# Side-chain swaps in a minibinder against a YhcH/YjgK/YiaL family protein

A site built largely from β-strands poses two chemical problems: exposed backbone groups need hydrogen-bond partners, and nonpolar side chains need shelter from water. This site on the YhcH/YjgK/YiaL family protein of *Kluyvera intermedia* presented both to a 93-residue minibinder. No binder was made or assayed; all structures and binding effects were computed.

Target sequence: MLHIQTQPAQAKRAKLHTDYIDLQILLAGEETIHDGLYNSARQCDEWHREEDYQLCDDIEHCQRVTLQAEMFAVFFPGEPHESGIQGDEPGGIKKAVVKVKACLV

Starting binder: QTLNIKVDNPNVSVVGFSAAIGKVRPIYKANVPEDISEKELEIKVKDMLKVAFQVAVRVGQLNLSKKQLKKIIKKIDKGEYEIVEIKFIDYSQ

Structure prediction before any mutation:
Amino acid sequence: MLHIQTQPAQAKRAKLHTDYIDLQILLAGEETIHDGLYNSARQCDEWHREEDYQLCDDIEHCQRVTLQAEMFAVFFPGEPHESGIQGDEPGGIKKAVVKVKACLV
Amino acid sequence: QTLNIKVDNPNVSVVGFSAAIGKVRPIYKANVPEDISEKELEIKVKDMLKVAFQVAVRVGQLNLSKKQLKKIIKKIDKGEYEIVEIKFIDYSQ
């Protein structure tokens, strides 16, 4: 069972992939994503090969992206991001996450 | 911090950028209604990817040559990309 709640930023860990492009698409509500540039993840655990992710405790020069309905952000391989962070407005959100294989080049 | 980037795509626009230290991250908008189906979203992903690559190269998010970008855009136009997951998440209150 998936626990589907937004959480304060300090309660979540950043994730990155090497093989996928993530499209984070907000359908309803407001969501803040903390993110970083390529190679900015710090204090990362071992790579989880079968699911293609690493978890990291820190993002150097961390940025924020706040999405509203019909907005999306794109995270390329090696760009850490932490989603599900509560926005300024309390309430529910609805989103779609699309993963695209990064072997386009 | 506010960049006005025009995109020649009728279905996807750039509406803002993340304004923090470091490089910009574009924020896009598309017609994705709350009740969009997986099939409808899958169709819209093509334009989302095309615009995302074009803008990412322009603003320095990706370091690709013009030749590499053109090749990627052609692949996307032909549907030569693999969507491995579409996940809908609903945090209802």

Each step applied two swaps to the running best, initially the starting binder, and they were carried forward only if predicted binding improved. Residues belong to the binder unless assigned to the target.

## Step 1: Arg25Ile + Lys87Leu

Loop residue Arg25 formed salt bridges with target Asp35 and Glu79, while strand residue Lys87 paired backbones with target Val97. Predicted binding under Arg25Ile + Lys87Leu was preserved. Ile25 gave up the bridges but still touched target Asp35 and Val65, and Leu87 reached target His3. The bridges were perhaps dispensable, or their loss was offset.

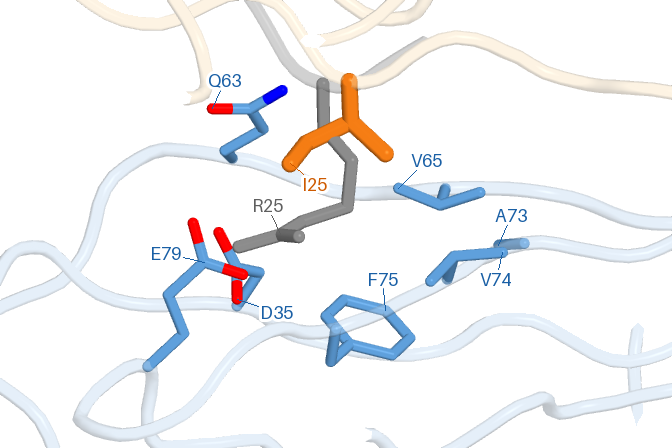
Arg25Ile, with the old side chain in gray, the new in orange, and target residues including Asp35, Val65 and Glu79 in blue. In every panel, a dashed line is a polar contact in that particular model; some don't hold up in repeat predictions, and the text doesn't count them.

## Step 2: Glu34Arg + Glu80Lys

In the loops, Glu34 touched target Ala28 and hydrogen-bonded through its backbone to target Lys94; Glu80 grazed target Leu104. The predicted effect of Glu34Arg + Glu80Lys was neutral. These contacts survived both charge reversals, probably because none required a carboxylate.

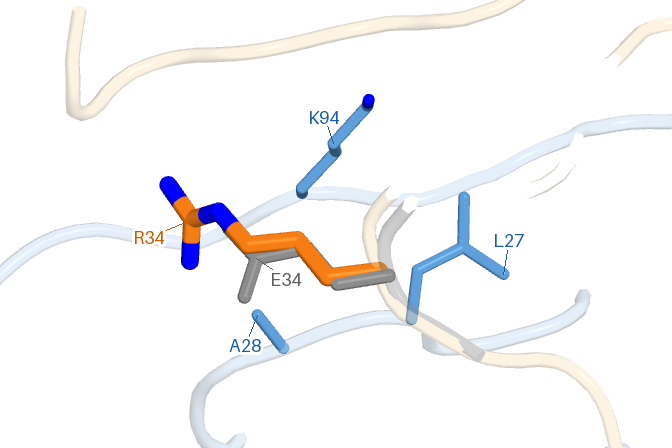
Glu34Arg beside target Leu27, Ala28 and Lys94.

## Step 3: Val45Ile + Glu82Asp

Val45, in the first helix, rested on target Val98, and loop residue Glu82 paired backbones with target Lys101. The sequence containing Val45Ile + Glu82Asp was predicted to bind with unchanged tightness. Both residues kept their partners, as might be expected of conservative swaps.

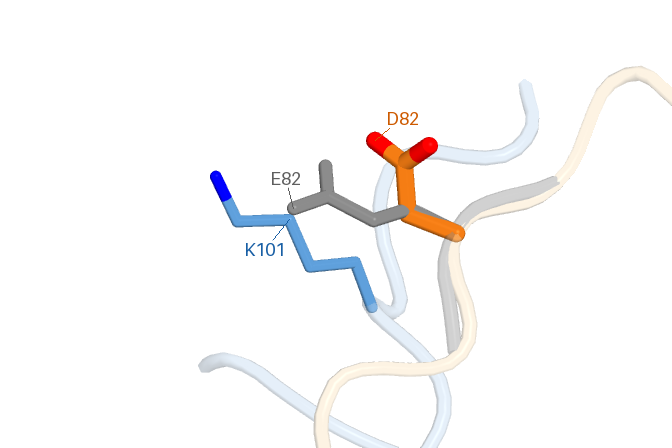
Glu82Asp beside target Lys101.

## Step 4: Asp35Glu + Gln93Leu

The binder's loop residue Asp35 brushed target Lys94, and its terminal Gln93 lay against target Gly91. With Asp35Glu + Gln93Leu, the modelled binder appeared to bind just as tightly. Neither replacement held a persistent contact, suggesting that both positions were peripheral.

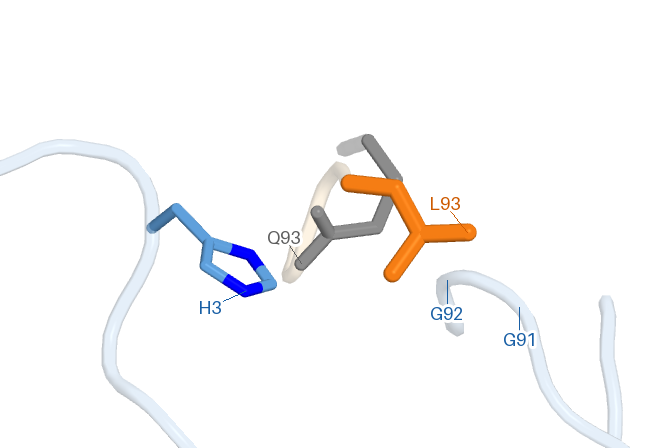
Gln93Leu with target His3, Gly91 and Gly92.

## Step 5: Arg25Trp + Val84Ile

Arg25 bridged the two target carboxylates, while loop residue Val84 touched target Tyr20 and Lys101. The Arg25Trp + Val84Ile variant kept its predicted affinity. Trp25 lay across target Asp35, Gly36, Leu37 and Gln63, and Ile84 exchanged target Tyr20 for Val100. The broad indole may have compensated for the lost salt bridges.

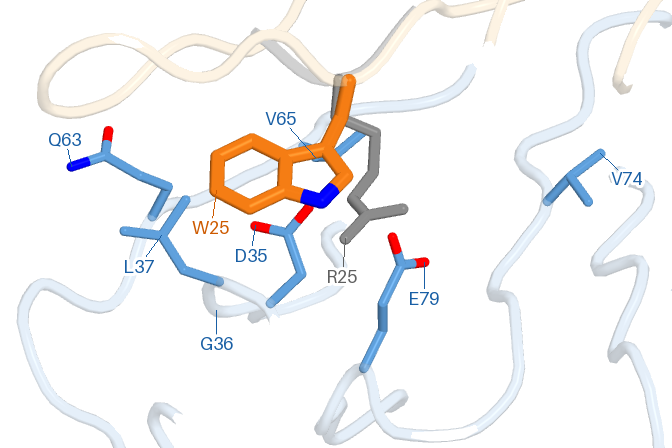
Arg25Trp with target Asp35, Gly36, Leu37 and Gln63.

## Step 6: Ile27Trp + Asn31His

Strand residue Ile27 sat against target Val65 and Met71; loop residue Asn31 scarcely reached target Glu70. Relative to the running best, Ile27Trp + Asn31His did not alter the predicted association. Trp27 traded target Met71 for Leu67, and His31 hydrogen-bonded to target Glu70. Gln61 lost its bond to the target Val74 backbone, possibly cancelling any gain.

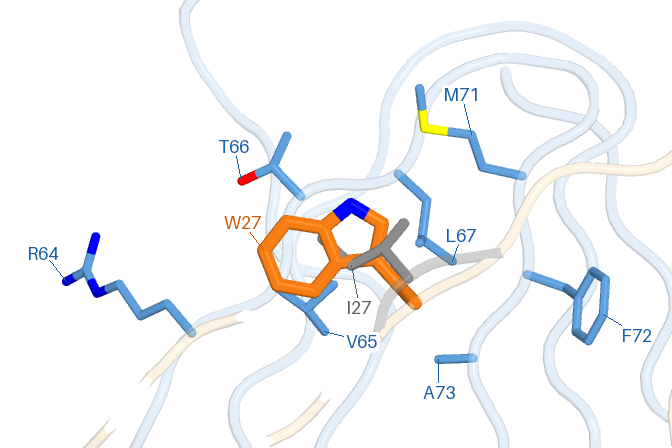
Ile27Trp among target Val65, Leu67 and Met71.

## Step 7: Arg25Lys + Lys87Arg

Besides its salt bridges, Arg25 hydrogen-bonded to the backbone of target Gly36 and Val74; Lys87 paired with target Val97. Computed binding under Arg25Lys + Lys87Arg was preserved. Lys25 retained the bridges without those hydrogen bonds, and Arg87 reached target Leu2. A guanidinium group thus seemed unnecessary at position 25.

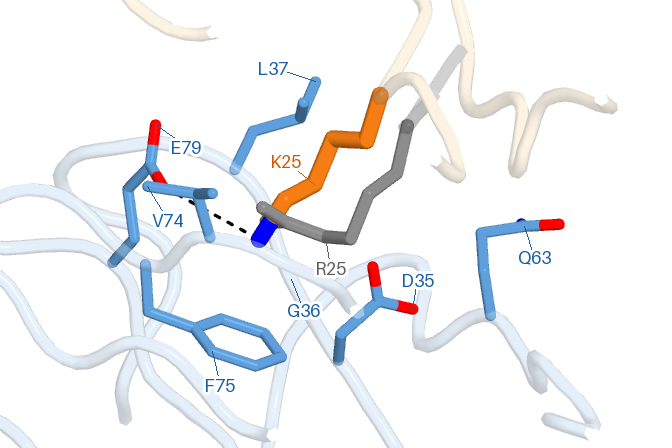
Arg25Lys with target Asp35, Phe75 and Glu79.

## Step 8: Tyr28Phe + Glu34Pro

Strand residue Tyr28 covered target Phe72 and Val74, while Glu34 met target Ala28 and Lys94. The computed effect of Tyr28Phe + Glu34Pro was neutral. Phe28 left target Val74 but kept its packing and backbone pairing with target Phe72, neither of which should need a hydroxyl. Pro34 touched target Leu27 instead of the former partners.

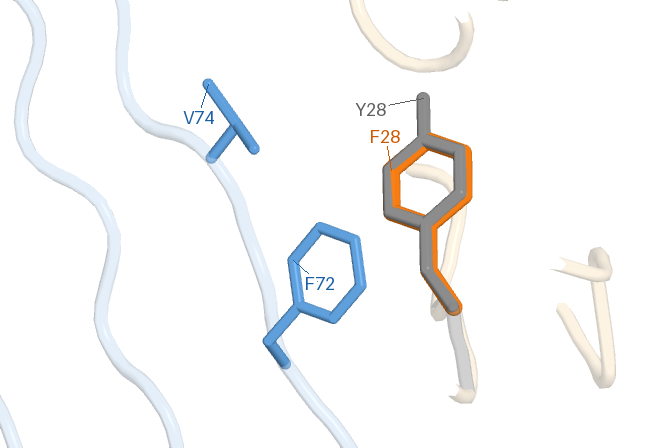
Tyr28Phe beside target Phe72 and Val74.

## Step 9: Val84Ile + Lys87Trp

Val84 and Lys87 paired backbones with target Lys99 and Val97, respectively. The sequence containing Val84Ile + Lys87Trp was computed to bind as tightly as before. Both pairings persisted, and Trp87 added contact with target His3. Extra bulk here apparently offered little.

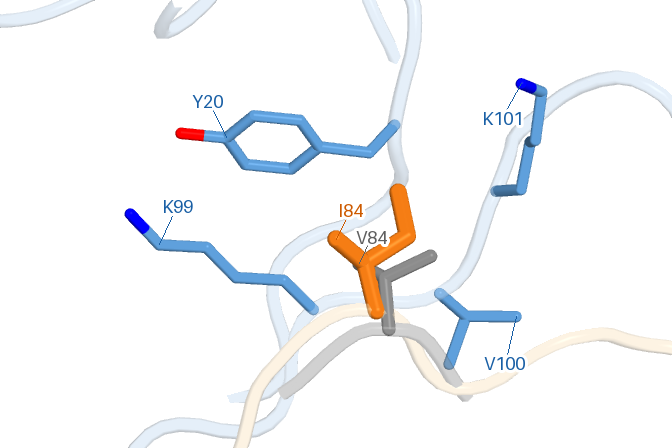
Val84Ile with target Tyr20, Lys99 and Lys101.

## Step 10: Glu34Gln + Tyr91Phe

Glu34 leaned on target Ala28, and Tyr91, near the C-terminus, on target Gln5 and Ile93. With Glu34Gln + Tyr91Phe, the modelled binder appeared to bind equally tightly. Gln34 reproduced the old contacts, while Phe91 met target Ile4, Thr6 and Ile93, suggesting that this hydroxyl was also expendable.

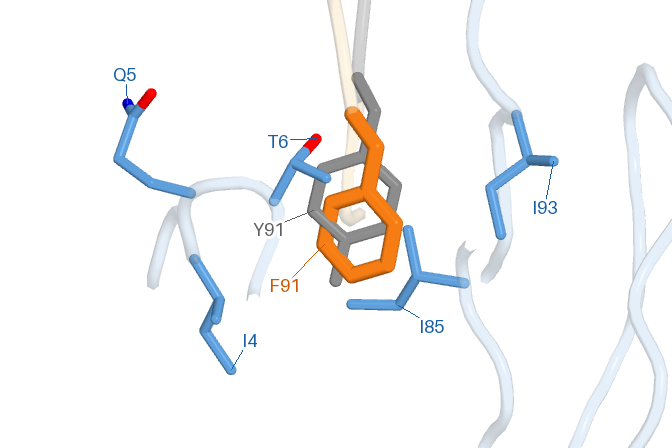
Tyr91Phe among target Ile4, Gln5, Thr6 and Ile93.

## Step 11: Ile43Val + Lys87Glu

Helical Ile43 had no lasting target contact, and Lys87 had only its backbone bond to target Val97. The Ile43Val + Lys87Glu variant retained its predicted affinity. Contacts were unchanged, consistent with position 87 acting through its main chain regardless of charge.

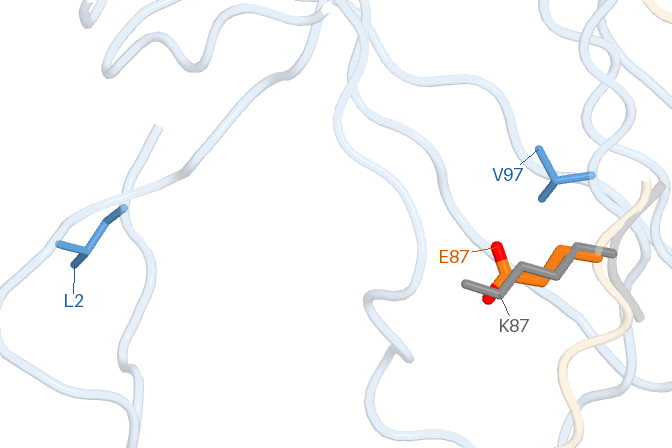
Lys87Glu with target Leu2 and Val97.

## Step 12: Val84Ala + Ile86Pro

Val84 lay against target Tyr20 and Lys101, and Ile86, just before the binder's last strand, against target Val98. Relative to the running best, Val84Ala + Ile86Pro strengthened the predicted association, and both swaps were carried forward.

Ala84 kept only its backbone bond to target Lys99, and Pro86 merely skimmed target Val97 and Val98. Glu85 lost its backbone bond and salt bridge to target Lys99, although Ala20 gained a backbone hydrogen bond to target Gln63. These contacts, mostly losses, did not explain the result. Proline may have preorganized the loop by restricting backbone rotation, but neither swap was tried alone.

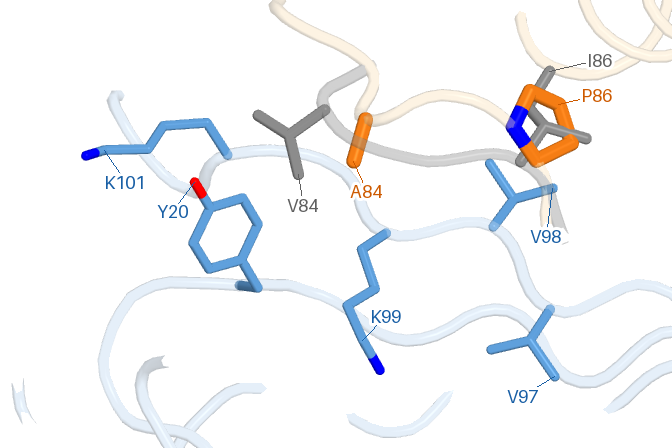
Val84Ala + Ile86Pro with target Tyr20, Val97, Val98, Lys99 and Lys101.

## Step 13: Leu49Met + Tyr91Leu

In the new running best, helical Leu49 touched target Val100, and Tyr91 touched target Ile4 and Ile93. Predicted binding under Leu49Met + Tyr91Leu was preserved. Both replacements kept these partners, with Leu91 adding target Gln5, so other sizeable nonpolar groups seemed adequate.

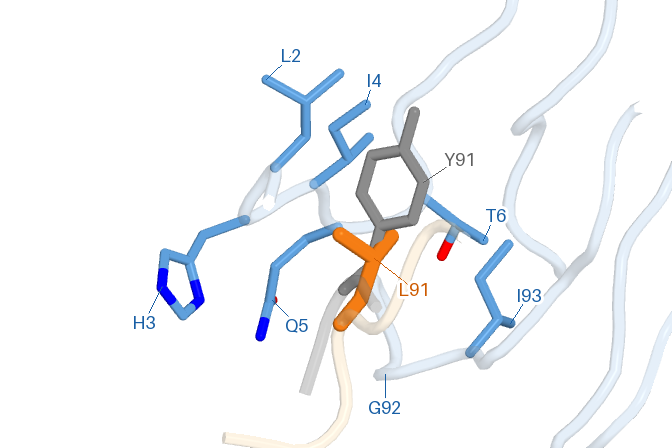
Tyr91Leu among target Ile4, Gln5 and Ile93.

## Step 14: Ala20Gly + Ala52Met

Loop residue Ala20 touched and hydrogen-bonded to target Gln63, while Ala52, in the first helix, reached only target Val74. The predicted effect of Ala20Gly + Ala52Met was favorable, and this variant became the running best.

Met52 spanned target Val74 and Phe76, plausibly burying nonpolar surface beyond a methyl group's reach. Gly20 largely released target Gln63, which Ser18 now engaged, and Ala19 paired backbones with target Arg64. Glycine's flexibility may have permitted this rearrangement; either swap, or both, could have supplied the gain.

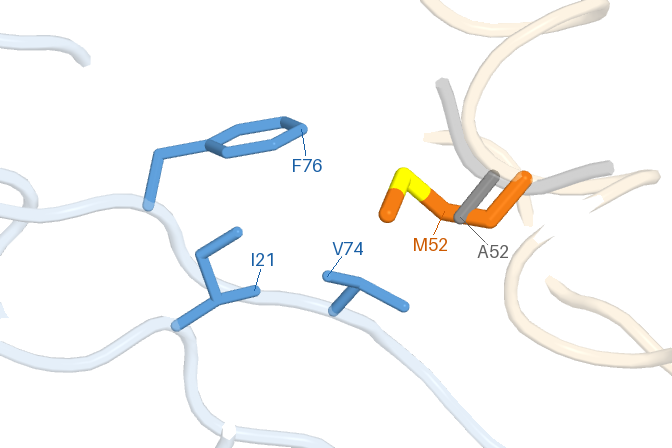
Ala52Met with target Ile21, Val74 and Phe76.

## Step 15: Ala19His + Met52Val

Loop residue Ala19 paired with target Arg64, and Met52 covered target Val74 and Phe76. The sequence containing Ala19His + Met52Val was predicted to bind with unchanged tightness. His19 kept the pairing. Val52 touched target Phe72 and Val74, while Phe53 picked up target Ile21 and Phe76, perhaps compensating for its shorter neighbor.

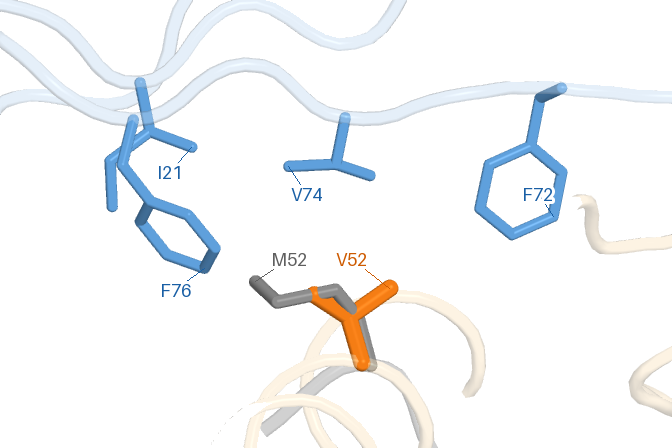
Met52Val among target Ile21, Phe72, Val74 and Phe76.

## Step 16: Ile21Lys + Ile89Leu

The binder's loop residue Ile21 had no stable partner, whereas strand residue Ile89 paired backbones with target Lys95 and also touched target Val97. With Ile21Lys + Ile89Leu, the modelled binder appeared to bind just as tightly. Lys21 remained free, and Leu89 only grazed target Lys95. The contacts did not reveal why this loss was tolerated.

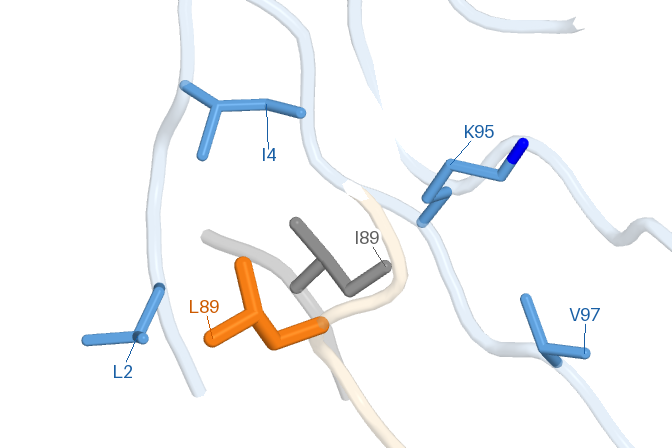
Ile89Leu with target Lys95 and Val97.

## Step 17: Lys75Arg + Ile89Leu

Lys75, in the second helix, rested on target Leu104, and Ile89 on target Lys95 and Val97. The Lys75Arg + Ile89Leu variant kept its computed affinity. Arg75 added a hydrogen bond to the target Leu104 backbone, while Leu89 disengaged, again suggesting that position 89 was not decisive.

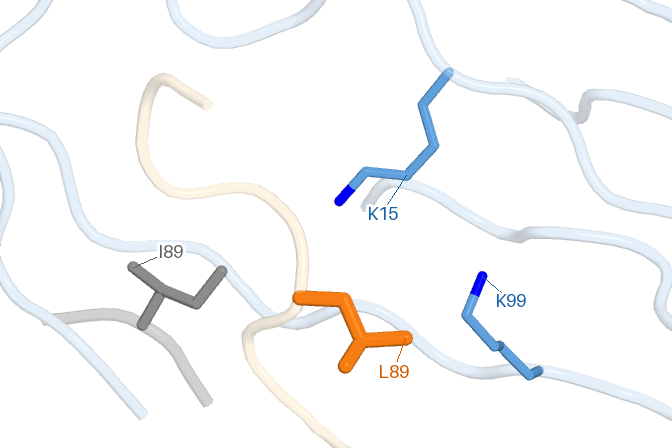
Ile89Leu, with the old binder superimposed on the new pose, and target Lys15 and Lys99.

## Step 18: Glu34Tyr + Lys75Arg

Glu34 contacted target Ala28 and Lys94, and Lys75 contacted target Leu104. Relative to the running best, Glu34Tyr + Lys75Arg did not alter the predicted association. Tyr34 added packing against target Lys94, and Arg75 again bonded to target Leu104. Backbone bonds from Val32 to target Glu70 and from Lys87 to target Val97 disappeared, possibly offsetting these additions.

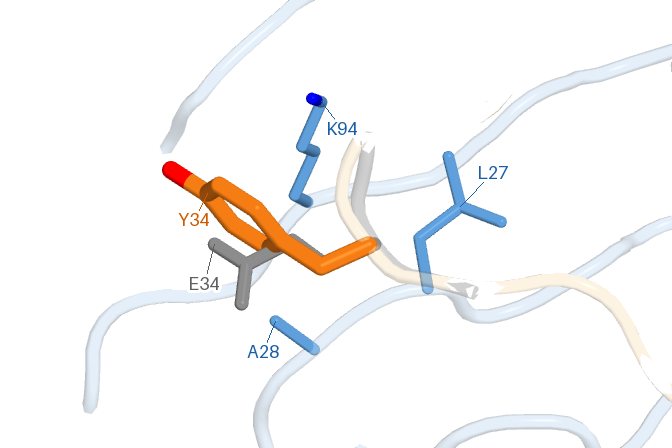
Glu34Tyr beside target Leu27, Ala28 and Lys94.

## The design carrying Ala20Gly + Ala52Met + Val84Ala + Ile86Pro

The best design combined steps 12 and 14 and was predicted to bind far better than the starting binder, with a confidently modelled interface.

Final binder: QTLNIKVDNPNVSVVGFSAGIGKVRPIYKANVPEDISEKELEIKVKDMLKVMFQVAVRVGQLNLSKKQLKKIIKKIDKGEYEIAEPKFIDYSQ

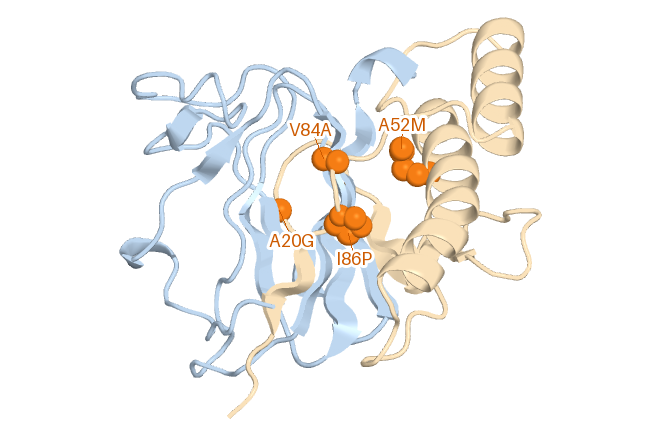
The final complex, with the target in pale blue, the binder in pale orange and side chains differing from the start as orange spheres.

The predictions favored a binder that combined backbone pairing with nonpolar cover. Binder positions 19, 28, 30, 82, 84, 87 and 89 paired with target Arg64, Phe72, Glu70, Lys101, Lys99, Val97 and Lys95, respectively, and those that were varied accepted other side chains. Hydrophobic residues at 41, 45, 48, 49, 52 and 53 covered the target surface around Leu23, Phe72, Val74, Val98 and Leu104, assisted by Ile72 and Ile76. Most of these were never swapped, so their importance was inferred from structure.

The favored pairs were alanine at 84 with proline at 86, and glycine at 20 with methionine at 52, although valine also served at 52 alongside His19. No step plainly weakened predicted binding, so the evidence chiefly showed what to avoid relying on: changes of charge or bulk at 25, 34 and 87, or an added peripheral contact as a sign of higher predicted affinity.